An aspartate on a β-strand, close to a phenylalanine-bearing loop, marks the site on small ribosomal subunit protein cS23 from Euglenales that this 83-residue minibinder is designed against. All structures and binding outcomes here are computed, and experiments might show otherwise.

Target: MQKFVLKFLWLQRSVAVSLDQKIGDNVSPLTEFYFWPQCDAWEEMRNFLESKSWINSSESILLLNQVTEIINDWQEKDDSQRKDIFDLKEKFPFVDFIGFD

Starting binder: MKEELEEIAKLIEKILRENPNVPKIIARGVRKFALDVLEGKVSDDEFLEEYAIQRILTKRAIEMGFLEFKKVLELLEKVKASQ

Backbone model:
């Protein structure tokens, strides 16, 4: 059973997203990190997903909706709110977050 | 720390020259970080976040199979250790 999982890097001045493919216990990185707002991470992810015929459109739409939701959450927060990372995994349990070290 | 930062910048230039398929955004970002620290453009307060970003991105390149970045990661970690 194959799964696509978004991975987010949550920062003060940007948020970045990459895509992994999980097949059983194996995790394969599919993309580099796409940055927002310095770049249009949503558009870059969309272009990647459209370039891969083996990723069906319903999965692509689901993933892009997740990208939108999480970027909007990041965008709506100010600098102090972005430092408060404790609830991110509970709010968005369907994606991975890194960079809290 | 200066020696490691200079080596990072040179190594990235070599990687970009010799390996056209590498993730260019990652490579240029690490090089910019190294040069910015060398030029005094990164305050002590900013250093930890910028280092963490570059370490994570460099690890991502290695995960994607760009093993040229393994030495870059090693040098980055030495820079952090000497901070």
């Amino acid at each position: 059973m194959q799964k696509f999982v978004l991975k987010f890097l949550w920062l003060q001045r940007s948020v970045a997203v990459s895509l992994d493919q999980k097949i059983g216990d194996n995790v394969s990185p599919l993309t580099e990190f796409y940055f927002w707002p310095q770049c249009d991470a949503w558009e870059e992810m969309r272009n990647f997903l459209e370039s891969k015929s083996w990723i069906n459109s319903s999965e692509s739409i689901l993933l892009l909706n997740q990208v939108t939701e999480i970027i909007n959450d990041w965008q709506e927060k100010d600098d102090s709110q972005r430092k408060d990372i404790f609830d991110l995994k509970e709010k968005f349990p369907f994606v991975d977050f890194i960079g809290f070290d | 720390m200066k020696e490691e930062l200079e080596e990072i910048a040179k190594l990235i230039e070599k990687i970009l020259r010799e390996n056209p398929n590498v993730p260019k955004i990652i490579a240029r970002g690490v090089r910019k970080f190294a040069l910015d620290v060398l030029e005094g453009k990164v305050s002590d307060d900013e250093f930890l976040e910028e280092y963490a970003i570059q370490r994570i991105l460099t690890k991502r390149a290695i995960e994607m199979g760009f093993l040229e970045f393994k030495k870059v990661l090693e040098l980055l970690e030495k820079v952090k250790a000497s901070q």

At the start, the binder meets the target through helix 3. Its Arg60 forms a salt bridge with that aspartate, target Asp20, while its Ile53, Ile56, Leu57 and Met64 cover mostly hydrophobic surface. Each mutant is compared with its parent, the best design up to that point.

## Mutant 1: position 25

The variant with arginine in place of Ile25 shows improved predicted binding. The isoleucine, on helix 2, has no lasting contact with the target, whereas the long, positive arginine reaches target Glu44. That salt bridge probably explains the gain, and Arg25 is carried forward.

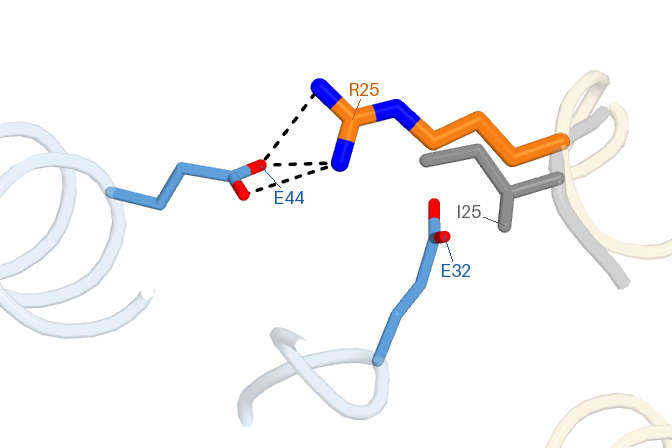
Arginine in place of Ile25, with the old side chain gray, the new one orange and target Glu32 and Glu44 blue. Each close-up shows one of several predicted models, with close polar atoms joined by dashes; a bond that most other predictions lack is treated as absent in the text.

## Mutant 2: position 63

In terms of predicted binding, aspartate in place of Glu63 is neither a gain nor a loss. Both acids only graze target Pro29 from helix 3, so shortening the side chain appears to cost little. The parent stays.

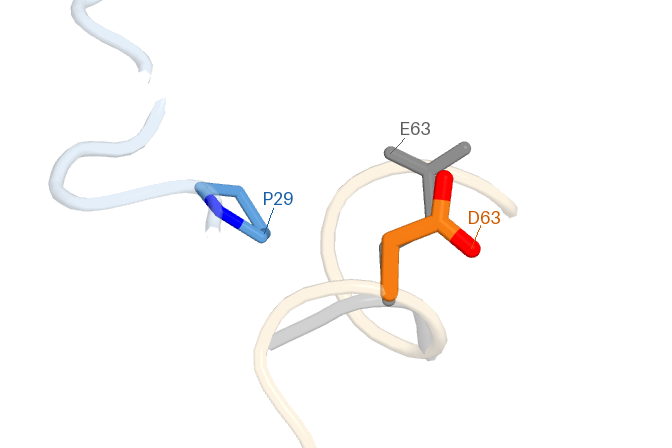
Aspartate in place of Glu63, with target Pro29.

## Mutant 3: position 57

For tryptophan in place of Leu57, the model reports impaired binding. Leucine rests against target Phe33 and Phe35. Tryptophan keeps the Phe35 contact but trades packing on Phe33 for a hydrogen bond to its backbone. The large ring may fit poorly, despite contacts gained elsewhere, and it is dropped.

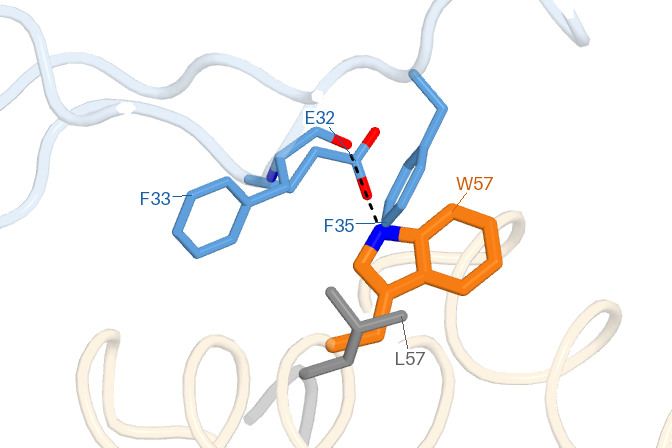
Tryptophan in place of Leu57, with target Glu32, Phe33 and Phe35.

## Mutant 4: position 57

With glutamine in place of Leu57, predicted binding stays level. Glutamine touches both target phenylalanines, and its amide hydrogen-bonds to the Phe33 backbone. Binder Glu49 gains bonds to the backbone of target Gln12 and Arg13, while binder Ile26 takes over from Met64 against target Glu32. The cost of burying a polar group may offset the gains. Leu57 remains.

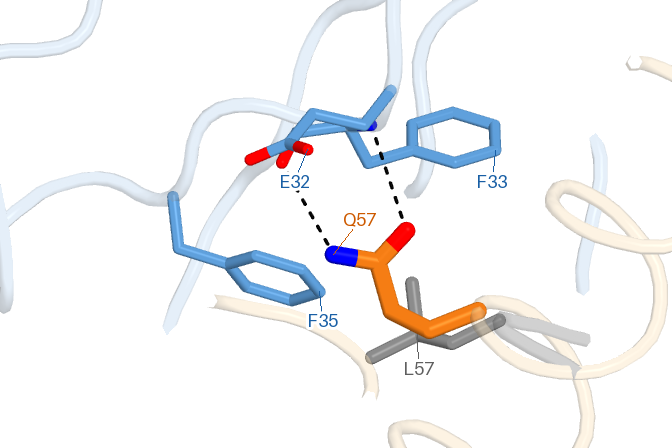
Glutamine in place of Leu57, with target Glu32, Phe33 and Phe35.

## Mutant 5: position 49

The modeled complex suggests that methionine in place of Glu49 loosens binding. The glutamate, on helix 3, brushes the target loop at Leu11, Gln12 and Arg13, and methionine loses even that. The loop's backbone probably prefers a good hydrogen-bond acceptor. Glu49 is retained.

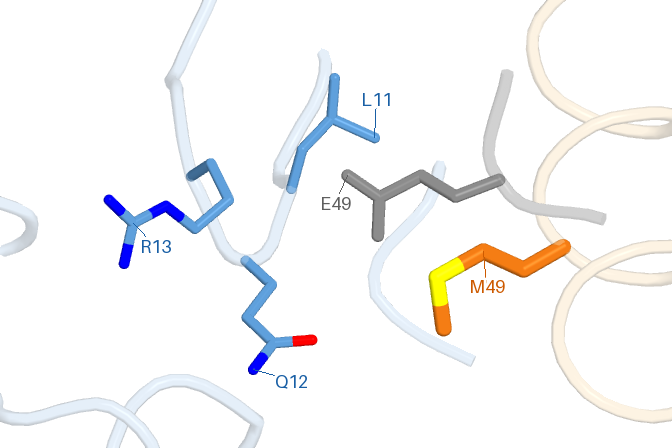
Methionine in place of Glu49, with target Leu11, Gln12 and Arg13.

## Mutant 6: position 56

The binder takes alanine in place of Ile56, and predicted binding is enhanced. Alanine still touches target Leu9, and binder Glu49 now hydrogen-bonds to the backbone of target Gln12 and Arg13. Removing the branched side chain may let the helix settle better, although the same bonds bring no net gain in mutant 4. Ala56 enters the parent.

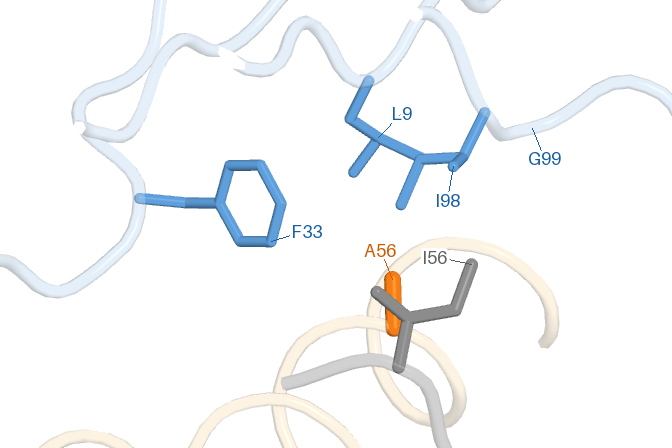
Alanine in place of Ile56, with target Leu9, Phe33, Ile98 and Gly99.

## Mutant 7: position 57

The variant with glycine in place of Leu57 shows improved computed binding. It gives up packing against target Phe33 and Phe35, and a salt bridge from binder Arg55 to target Asp101 also disappears. The contacts do not explain the gain. Gly57 is carried forward.

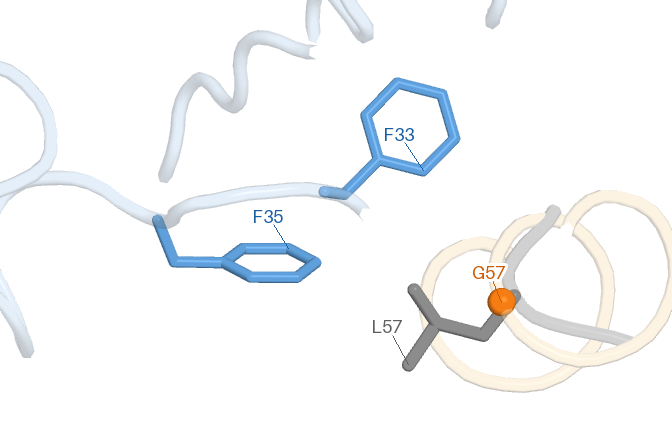
Glycine in place of Leu57, with target Phe33 and Phe35.

## Mutant 8: position 63

In terms of predicted binding, isoleucine in place of Glu63 is a large step backward. In the current parent, Glu63 forms a salt bridge with target Lys7, whereas the mutant cannot be placed reliably on the target. A branched, nonpolar residue may be ill suited beside the lysine. Glu63 stays.

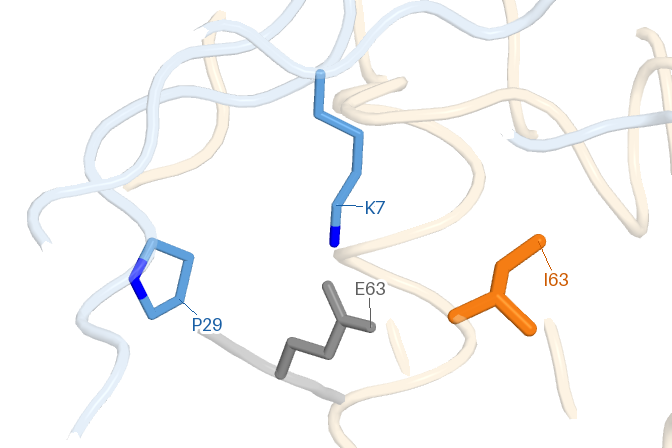
Isoleucine in place of Glu63, laid onto the parent's pose, with target Lys7 and Pro29.

## Mutant 9: position 55

For valine in place of Arg55, the model reports unaltered binding. Neither side chain holds a contact with the target in this background, which is consistent with the result. The parent is unchanged.

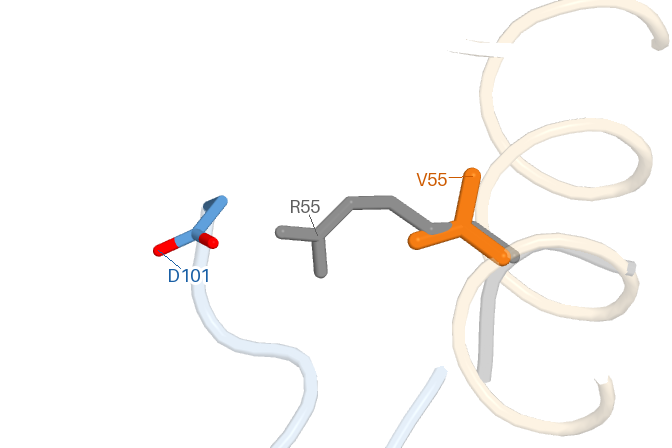
Valine in place of Arg55, with target Asp101.

## Mutant 10: positions 56 and 63

With tyrosine in place of Ala56 and glutamine in place of Glu63, predicted binding stays level. Tyrosine keeps the contact with target Leu9, extends over Ile98 and Gly99, and hydrogen-bonds to Asp101. Neutral glutamine loses the salt bridge to target Lys7 and merely skims Pro29. A gain and a loss may cancel, and the pair is not adopted.

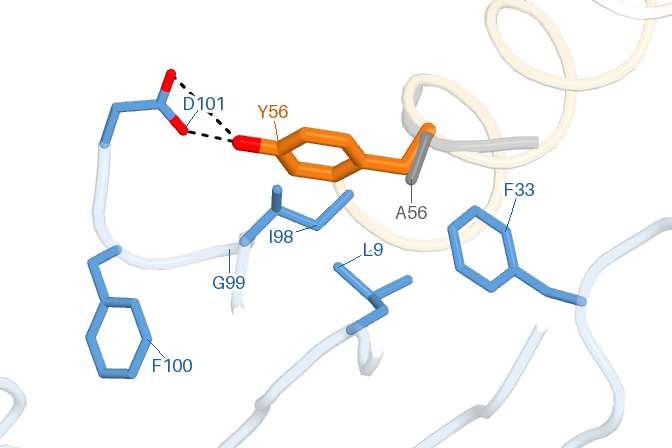
Tyrosine in place of Ala56, with target Leu9, Phe33, Ile98, Gly99 and Asp101.

## Mutant 11: positions 26 and 49

The modeled complex suggests that asparagine in place of Ile26, with tyrosine in place of Glu49, loosens binding. On helix 2, position 26 exchanges packing against target Glu32 for a hydrogen bond from its own backbone. Tyrosine lies against target Gln12 and Arg13 but loses glutamate's hydrogen bonds to them and to Ser14. Either mutation could contribute, and neither is kept.

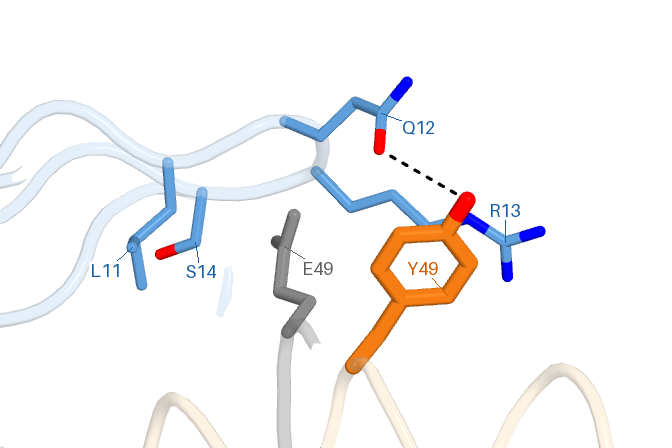
Tyrosine in place of Glu49, with target Leu11, Gln12, Arg13 and Ser14.

## Mutant 12: positions 60 and 63

The binder takes glutamate in place of Arg60 and glutamine in place of Glu63, and predicted binding is severely impaired. No trustworthy complex emerges. In the parent, Arg60 pairs with target Asp20 and hydrogen-bonds to Ser18 and the backbone of Leu19 and Thr31. Glutamate would probably repel Asp20 and cannot donate those bonds, though the bridge from Glu63 to target Lys7 is removed too. The parent stays.

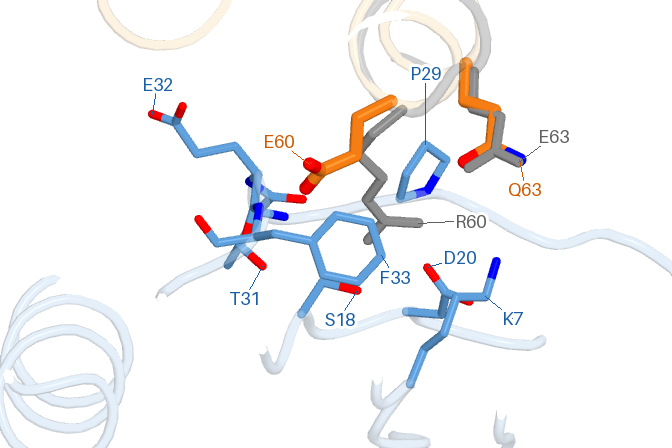
Glutamate in place of Arg60 and glutamine in place of Glu63, laid onto the parent's pose, with target Lys7, Ser18, Asp20 and Thr31.

## Mutant 13: positions 56 and 57

The variant with tyrosine in place of Ala56 and glutamine in place of Gly57 shows improved predicted binding. Tyrosine again adds target Ile98, Gly99 and Asp101 to alanine's Leu9 contact, this time with binder Glu63 intact. Unlike glycine, glutamine reaches target Phe33 and Phe35 and bonds to the Phe33 backbone. Binder Arg55 also regains its bridge to target Asp101. The credit belongs to the pair, and both enter the parent.

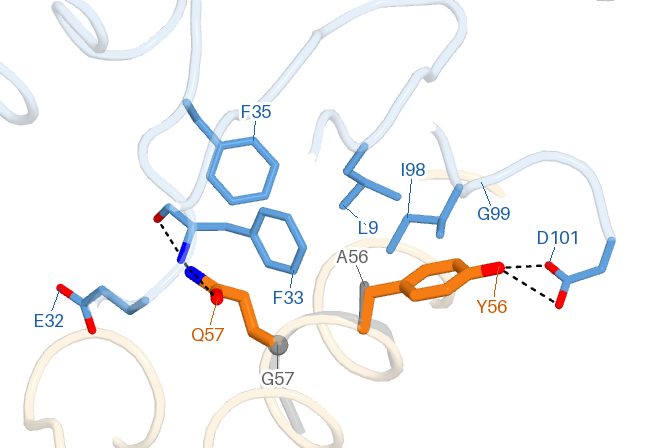
Tyrosine in place of Ala56 and glutamine in place of Gly57, with target Leu9, Phe33, Phe35, Ile98 and Asp101.

## Mutant 14: positions 54 and 56

In terms of predicted binding, leucine in place of Gln54 with alanine in place of Tyr56 is a large step backward. Position 54, on helix 3, has no stable target contact either way. Alanine retains only target Leu9, and binder Gln57 loses hold of target Phe33. Tyrosine may support its neighbor, but an indirect effect of Leu54 cannot be excluded. Both mutations are dropped.

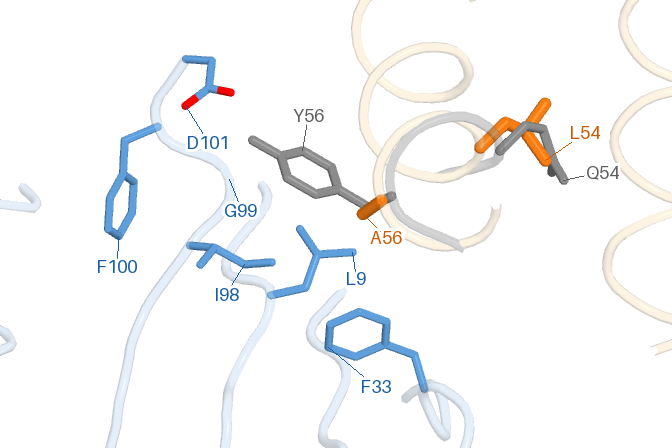
Alanine in place of Tyr56 and leucine in place of Gln54, with target Leu9, Phe33, Ile98, Gly99 and Asp101.

## Mutant 15: position 49

For tyrosine in place of Glu49, now alone, the model reports impaired binding. Tyrosine touches target Arg13 and bonds to Ser14 and Gln38, but glutamate's bonds to the loop backbone vanish, and binder Ile53 leaves target Leu11. A hydroxyl seems a poor substitute for the carboxylate, so Glu49 remains.

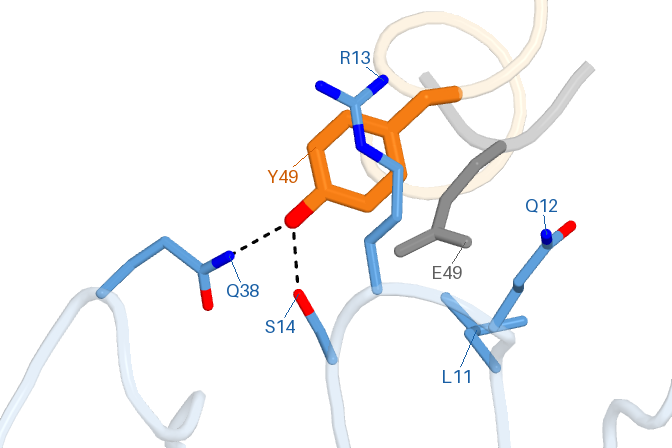
Tyrosine in place of Glu49, with target Leu11, Gln12, Arg13, Ser14 and Gln38.

## Mutant 16: position 25

With lysine in place of Arg25, predicted binding stays level. Both form the salt bridge with target Glu44, suggesting that either long, positive side chain serves. The parent keeps arginine.

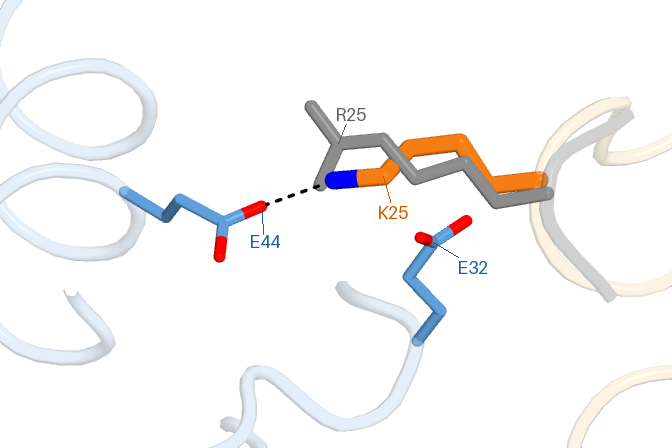
Lysine in place of Arg25, with target Glu32 and Glu44.

## Mutant 17: positions 53 and 64

Modeling suggests that leucine in place of Ile53, with tyrosine in place of Met64, greatly loosens binding. In the parent, Ile53 sits against target Leu11 and Phe35, and Met64 against target Pro29 and Thr31. The mutant's placement is uncertain, so a poor fit at either patch is only an inference. Neither mutation is kept.

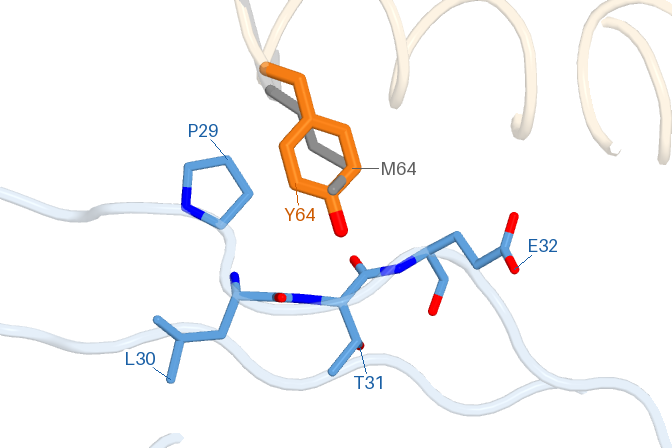
Tyrosine in place of Met64, with target Pro29, Leu30, Thr31 and Glu32.

## The resulting design

Mutant 13 is the best overall, with arginine in place of Ile25, tyrosine in place of Ile56 and glutamine in place of Leu57. It is predicted to bind far better than the start, and its interface is modeled with confidence.

Final binder: MKEELEEIAKLIEKILRENPNVPKRIARGVRKFALDVLEGKVSDDEFLEEYAIQRYQTKRAIEMGFLEFKKVLELLEKVKASQ

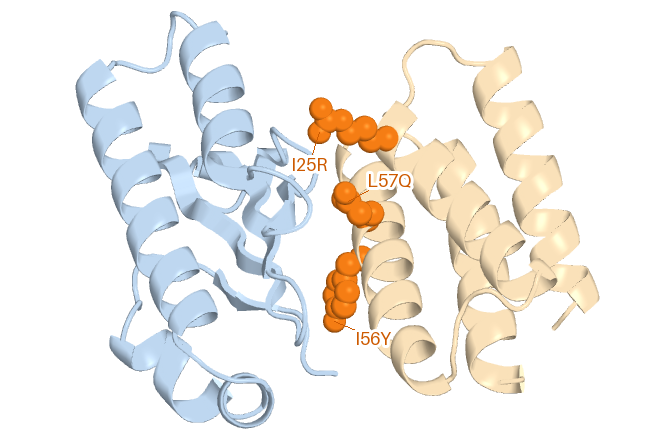
The final complex, with the target pale blue, the binder pale orange and side chains that differ from the start as orange spheres.

The predictions favor a binder whose helix 3 carries matched polar partners: arginine at 60 for target Asp20, glutamate at 49 for the target loop from Gln12 to Ser14, and glutamate at 63 near target Lys7. Helix 2 adds arginine or lysine at 25 for target Glu44. For packing, they favor binder Tyr56 together with Gln57, covering target Leu9, Ile98, Phe33 and Phe35, with binder Ile53 and Met64 left as they are.

They disfavor methionine or tyrosine at 49, tryptophan at 57 and isoleucine at 63. On the evidence of paired mutations only, they also argue against reversing the charge at 60, removing Tyr56 while placing leucine at 54, and combining leucine at 53 with tyrosine at 64.